The surface covered by this nanobody on a bacterial DsrE family protein runs from the end of a helix, through a short loop and along a strand, to a neighbouring strand and a second helix. It mixes small residues and accessible backbone with a few long, charged side chains.

Target sequence: MHGDKHHDHHEHHGSDDERGRKRRTTIVISRHGMGDAPAELSLKLVQSHLGLLDADDRVPYAICLYGEGVKLAVEGSAVLDELRSLAAKGARVVVCTTCLNFFGLADRLQAGAAGSMKDIVEMQWNAKRVITL

Starting nanobody (VHH): QVQLVESGGGLVQAGGSLRLSCAASGFTVSTYIMRWYRQAPGKEREWVAAIYLNGGRTYYADSVKGRFTISRDNAKNTVYLQMNSLKPEDTAVYYCNVFDYGGPPFFAEYWGQGTQVTVSA

Co-folded model of the target and the binder:
Amino acid sequence: MHGDKHHDHHEHHGSDDERGRKRRTTIVISRHGMGDAPAELSLKLVQSHLGLLDADDRVPYAICLYGEGVKLAVEGSAVLDELRSLAAKGARVVVCTTCLNFFGLADRLQAGAAGSMKDIVEMQWNAKRVITL
Amino acid sequence: QVQLVESGGGLVQAGGSLRLSCAASGFTVSTYIMRWYRQAPGKEREWVAAIYLNGGRTYYADSVKGRFTISRDNAKNTVYLQMNSLKPEDTAVYYCNVFDYGGPPFFAEYWGQGTQVTVSA
Repeated sequence: MHGDKHHDHHEHHGSDDERGRKRRTTIVISRHGMGDAPAELSLKLVQSHLGLLDADDRVPYAICLYGEGVKLAVEGSAVLDELRSLAAKGARVVVCTTCLNFFGLADRLQAGAAGSMKDIVEMQWNAKRVITL
Repeated sequence: QVQLVESGGGLVQAGGSLRLSCAASGFTVSTYIMRWYRQAPGKEREWVAAIYLNGGRTYYADSVKGRFTISRDNAKNTVYLQMNSLKPEDTAVYYCNVFDYGGPPFFAEYWGQGTQVTVSA
């Protein structure tokens, strides 16, 4: 009898997706790139990673950017298209406000939304899996 | 208080068209990413389309590209989904969605009640 309600917050089954329990993956990026590498390579890696997520429709629950990672979401970033596309598909792209202010970048944000550290903690704790790039 | 109300669903023959509306209150649609999702019986909800804030860049799932168009009317605070060349596989309840970035709880997710679209062969 499925017709009676289900505009509850849409979690429908647990069934499995959870086998799939990964419906909630949070990606954390704390650097201007991926991995501990020279800047050019590190940027190529993060672009490749986000591009593959977007191309495969592997949309995370959240993408949290802090530290120098906030630079990925501002004017001139090589990954703006990927971040915008993932956000359009439903990823919560959270960009640390404290970090944006520290670097003087708050008025140049072009992907995602500025959020507090409380938002970032919430995105991490609400996920089954947290992946740091 | 954020509210989303979908309308415009109905029964239509394959090849036909429908336009769905999502009337929003409690926030301004042009300052948030607005999305359409759909859920067919027995299937998971799937993303269909989105319209970005400000400049209004649009994004579409591969299954609907070229057939569906998302748009908005800022004066009416309403988002639309124009659905052309409908197929039986488009049969679903269609939902409008927004994340609230404006205050606590931040990034809260809001959904409308849905509107049924049925495409007969």

The structures and binding effects here were all computed rather than measured, so they may be mistaken. Numbering is sequential along each chain, with no antibody scheme applied.

At the start, the binder's Ile33, Arg35, Tyr37, Trp47 and Tyr59 gathered around the target's helix end, from Arg84 to Gly90. In CDR3, Phe99 and Phe107 both lay against target Arg92. Each round mutated the best nanobody so far, called the parent, and was judged against it.

Round 1, P104V+F106P, was predicted to be advantageous. In CDR3, position 104 had no lasting target contact before or after, while Pro106 rested on target Asp119 as the phenylalanine had. Moving a proline may have favoured a better loop shape, but the contacts don't explain the gain, and the pose shifted. Both mutations were carried forward.

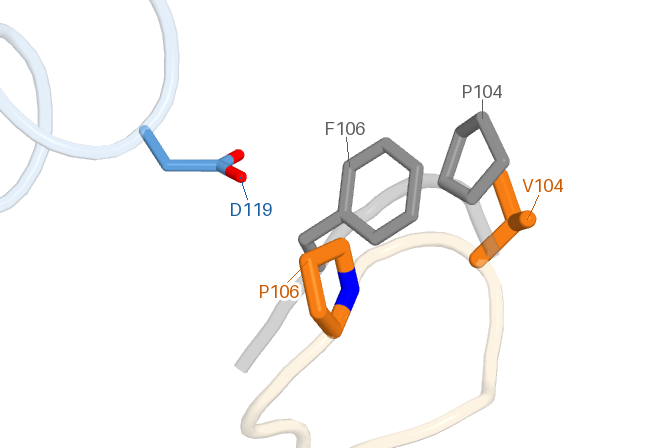
P104V+F106P near target Asp119, with old side chains in gray, new ones in orange and target residues in blue. These views use one predicted model apiece and draw its polar contacts as dashes; the text goes by what most predictions agree on, which may be fewer bonds.

In round 2, I33T+F99W was predicted to be severely damaging. The parent's Ile33, in CDR1, covered target Ala87 and Ala88, and its Phe99 covered target Gly90 and Arg92. The variant could not be placed reliably on the target, so neither the more polar threonine nor the larger ring could be singled out.

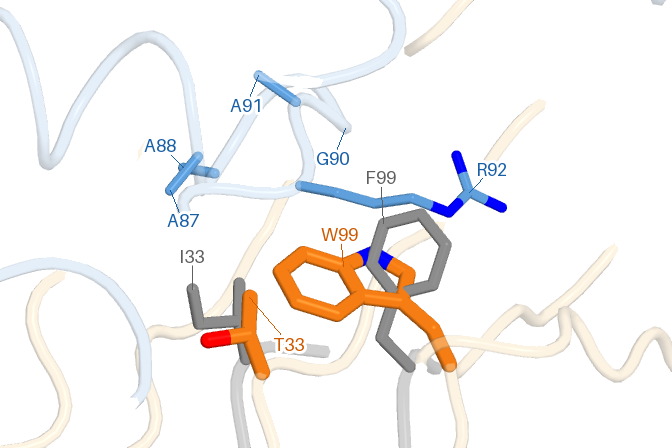
I33T+F99W with target Ala87, Ala88, Gly90, Ala91 and Arg92.

Round 3 brought I33L+P106S, and the prediction was again very damaging. Leu33 still reached target Ala87 and Ala88, but Ser106 only grazed target Asp119. The binder moved, and its Arg35 lost a hydrogen bond to the backbone of target Ala88. Different branching at 33 or a looser CDR3 could have been responsible.

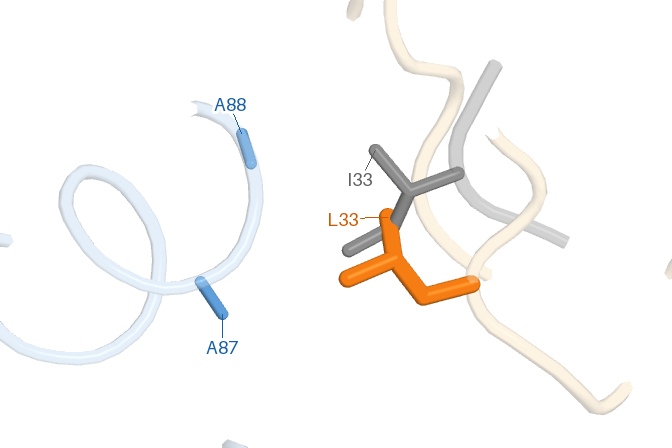
I33L beside target Ala87 and Ala88.

Y59L+P106D, in round 4, came out as heavily damaging in the prediction. Tyr59 in CDR2 had lain across target Ser85 and Ala88, and Pro106 against target Asp119. No dependable pose emerged for the variant. Losing a flat ring and putting an acid near another acid were both plausible costs.

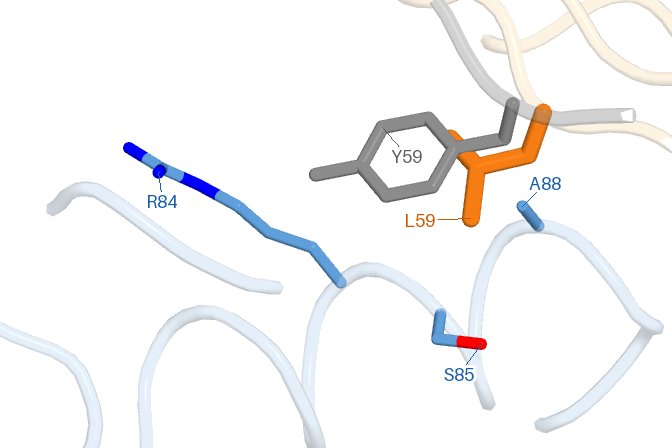
Y59L with target Arg84, Ser85 and Ala88.

Round 5 tested R35Y alone, which was predicted to be strongly damaging. The binder's Arg35 had hydrogen-bonded to the backbone of target Ala87 and Ala88 and leaned on target Gly90; with tyrosine, the binding mode became uncertain. The end of a helix exposes carbonyl oxygens, which probably suited arginine's positive charge and multiple donors much better than a rigid phenol.

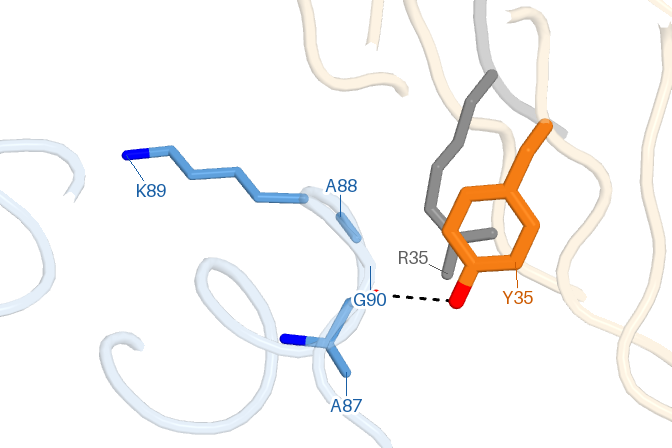
R35Y at target Ala87, Ala88, Lys89 and Gly90.

For round 6, F99M+F107Y was predicted to be damaging. Met99 kept target Arg92 but let go of Gly90. Tyr107 held target Arg92 and Val94 in a shifted pose, trading Ala113 for Asp119 and Met123. A flexible methionine may have covered the glycine less well than a ring, though the two mutations' effects could not be separated.

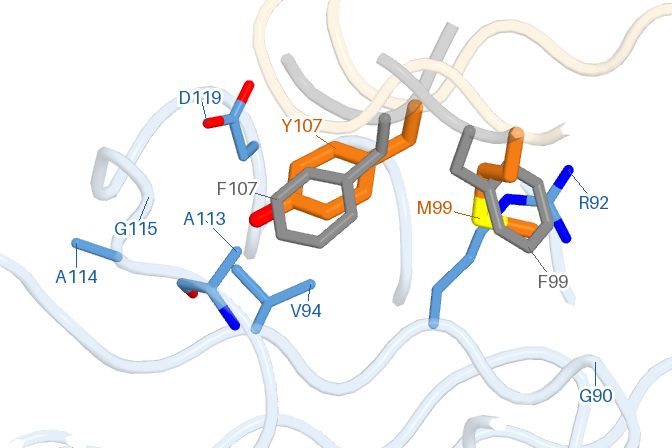
F99M+F107Y among target residues including Gly90, Arg92, Val94, Ala113 and Asp119.

Round 7 combined Y59L+F107K, with a severely damaging predicted effect. The binder gave up one ring on target Ser85 and Ala88 and another on target Arg92, Val94 and Ala113, and no convincing complex was found. Lysine would have brought a positive charge near that arginine, but Y59L had also been part of an earlier large loss.

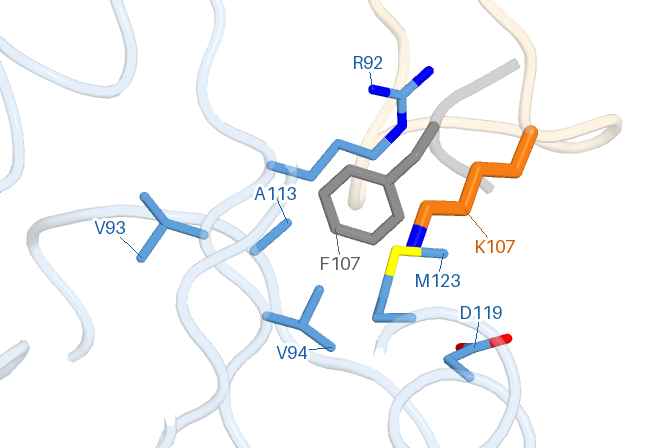
F107K laid onto the parent's pose, with target Arg92, Val93, Val94, Ala113, Asp119 and Met123.

The prediction for T31S+F99A in round 8 was highly damaging. Neither residue at binder position 31 made a persistent contact. Ala99 fell short of target Gly90 and Arg92, and as the pose changed, the binder's Phe107 also left that arginine. The contacts pointed to the missing ring, although this pair alone could not establish it.

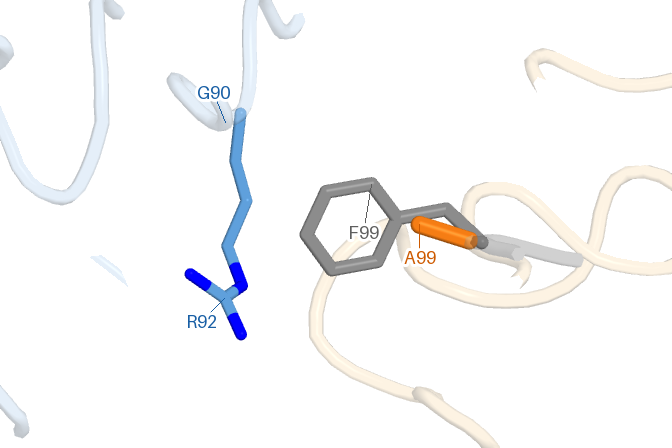
F99A opposite target Gly90 and Arg92.

Round 9 took I33T by itself, and it was predicted to be very damaging. Where isoleucine had covered target Ala87 and Ala88, threonine merely brushed Ala88, and the binder shifted. The alanine methyl groups apparently needed a larger, nonpolar partner. This mutation could have been enough to account for round 2.

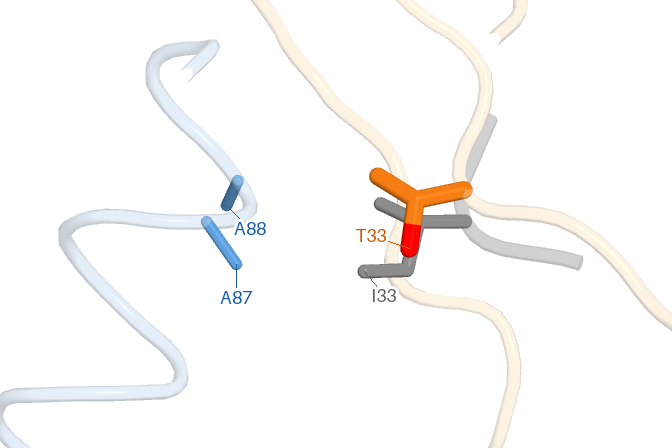
I33T next to target Ala87 and Ala88.

In round 10, F107W was predicted to be advantageous. Trp107 retained target Arg92, Val94 and Ala113 and extended to Val93, Asp119 and Met123. It also formed a backbone hydrogen bond with target Arg92 and a hydrogen bond to target Asp119. The broader indole, with its NH donor, seemed to fill this partly polar patch more fully.

The pose adjusted too. The binder's Trp47 settled on target Ala88 and its Tyr52 bonded to the backbone of target Arg84, while its Ile33 left target Ala87 and its Arg57 lost a salt bridge to target Asp81. This variant became the parent.

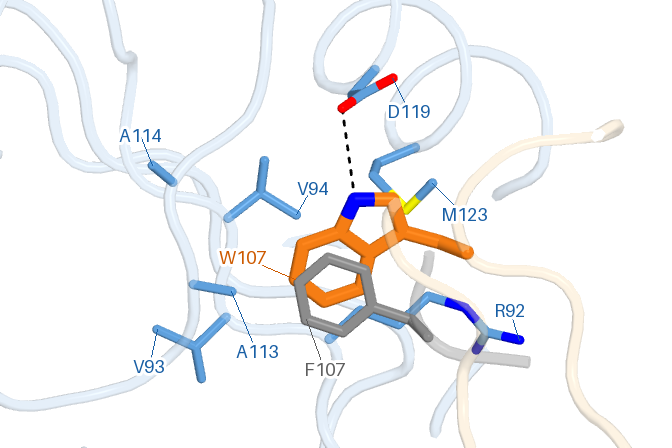
F107W among target residues including Arg92, Val93, Val94, Ala113, Asp119 and Met123.

Round 11, Y59F+Y101D, was predicted to be damaging. Phe59 kept the tyrosine's contacts with target Arg84, Ser85 and Ala88, and Asp101 in CDR3 still met target Ala113. The binder moved, however, and its Trp107 lost the hydrogen bond to target Asp119. The unchanged partners at the mutated positions left the cause unclear.

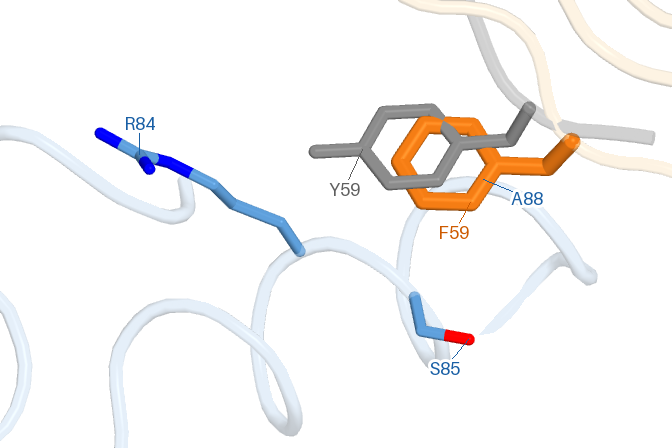
Y59F over target Arg84, Ser85 and Ala88.

F99A on its own made up round 12 and was predicted to be severely damaging. Contact with target Gly90 and Arg92 disappeared. In the altered pose, the binder's Tyr37 and Tyr52 lost their hydrogen bonds to the backbone of target Lys89 and Arg84, respectively. A new salt bridge from binder Glu44 to target Arg19 did not compensate, suggesting that the ring helped seat the wider interface.

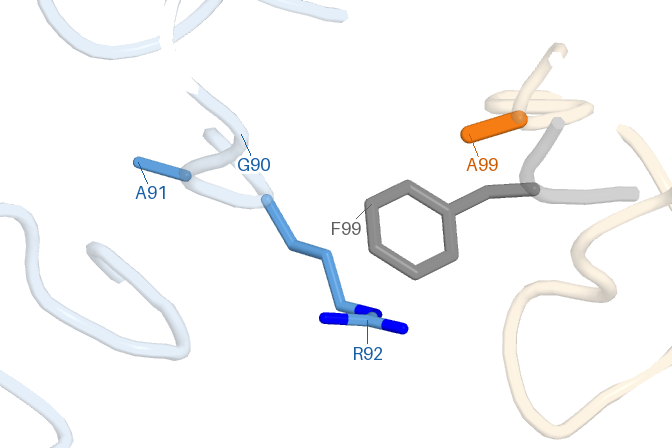
F99A with target Gly90, Ala91 and Arg92.

Round 13 introduced G55D+V104S, a pair predicted to be advantageous. Neither position 55 in CDR2 nor 104 in CDR3 touched the target consistently, before or after. The pose moved so that the binder's Tyr32 met target Ala113 and its Ile33 regained target Ala87. The benefit was presumably indirect, perhaps through loop shape, and could not be assigned to either mutation. Both joined the parent.

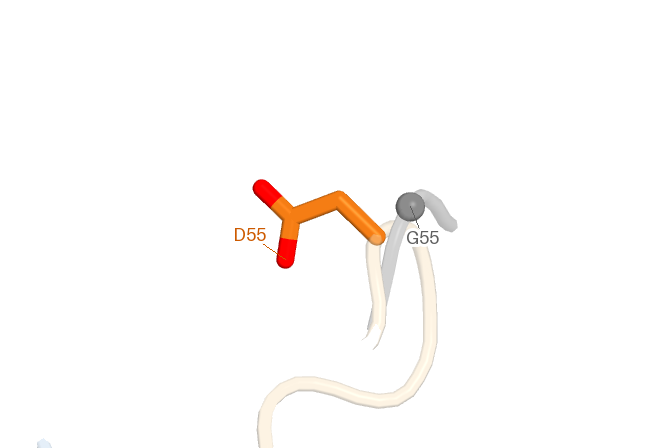
G55D, with no target residue near enough to be drawn.

With F99W+W107V in round 14, the predicted effect was damaging. Trp99 added target Ala91 to Gly90 and Arg92. Val107 kept target Arg92, Asp119 and Met123 and made a backbone hydrogen bond to the aspartate, but lost Val93, Val94, Ala113 and the bond to Arg92. The binder's Tyr37 also lost its bond to target Lys89. New contacts from binder Tyr101 and Pro106 did not rescue the pair, possibly because valine covered too little of the strand.

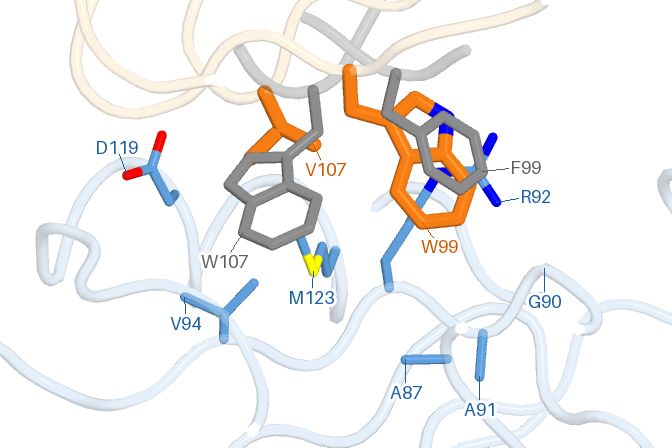
F99W+W107V with target residues including Gly90, Ala91, Arg92, Val94, Asp119 and Met123.

Round 15's Y101H was predicted to be tolerated, with essentially no change. The parent's Tyr101 only skimmed target Ala113, and histidine sat against it more closely. That contact seemed to add little, and the parent kept its tyrosine.

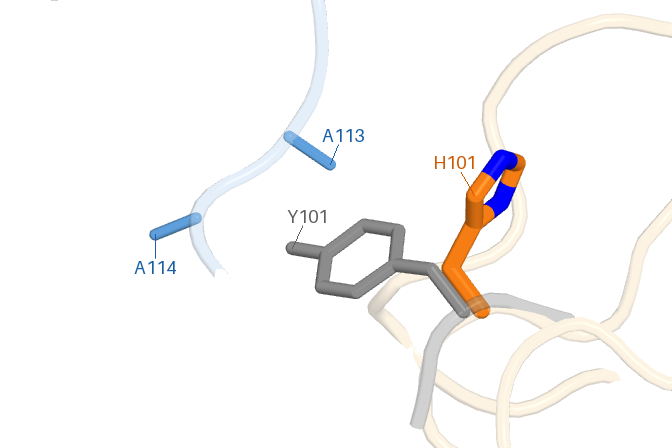
Y101H beside target Ala113 and Ala114.

In round 16, Y59R+F99Y was predicted to be strongly damaging. Arg59 formed a salt bridge with target Asp81 and kept Ser85 and Ala88, but left Arg84. Tyr99 retained target Arg92 and lost Gly90. The binder's Pro106 and Trp107 also parted from target Asp119 and Val93, respectively. Positive charge near target Arg84 or a poorly accommodated hydroxyl at binder position 99 might have outweighed the salt bridge.

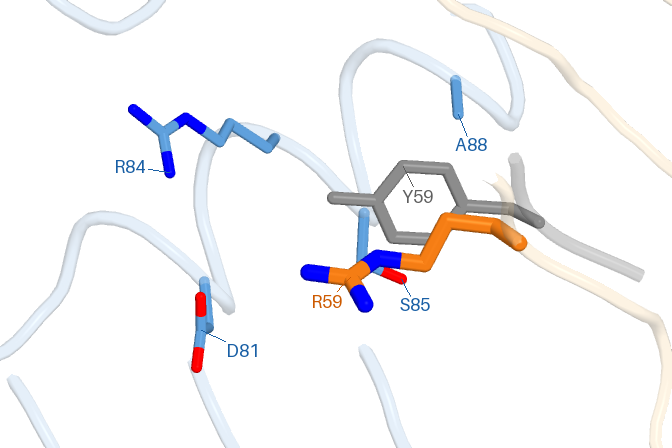
Y59R with target Asp81, Arg84, Ser85 and Ala88.

The best design overall came from round 13 and carried G55D+P104S+F106P+F107W relative to the start. It was predicted to be far better than the starting nanobody, with a confidently modelled interface.

Final sequence: QVQLVESGGGLVQAGGSLRLSCAASGFTVSTYIMRWYRQAPGKEREWVAAIYLNDGRTYYADSVKGRFTISRDNAKNTVYLQMNSLKPEDTAVYYCNVFDYGGSPPWAEYWGQGTQVTVSA

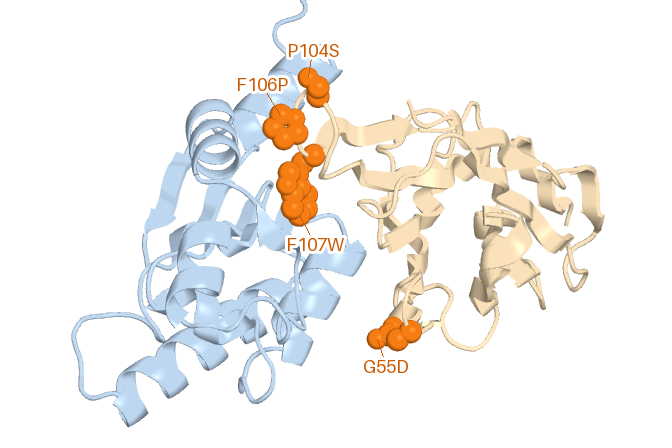
The whole final complex, with the target in pale blue, the binder in pale orange and side chains that differ from the start as orange spheres.

At the target's helix end, the predictions favoured a binder that supplied hydrogen bonds to the backbone and nonpolar cover for the alanines. The binder's Arg35, Tyr37, Trp47 and Tyr52 provided those bonds, though only Arg35 was tested, and its Ile33 covered target Ala87 and Ala88. Tyr59 also looked worth keeping, but it was only ever replaced alongside another mutation.

Along the target's loop and strand, they favoured aromatic residues in CDR3: phenylalanine at 99 over target Gly90 and Arg92, and tryptophan at 107 reaching from target Arg92 and Val94 to Asp119 and Met123. The binder's Asp55, Ser104 and Pro106 arrived in favourable pairs, so their individual value remained open, and position 101 accepted histidine.

The predictions argued most directly against threonine at binder position 33, tyrosine at 35 and alanine at 99. Pairs that put a charge at 59, 101, 106 or 107 also fared worse, and a new salt bridge was no guarantee of improvement when central packing was lost.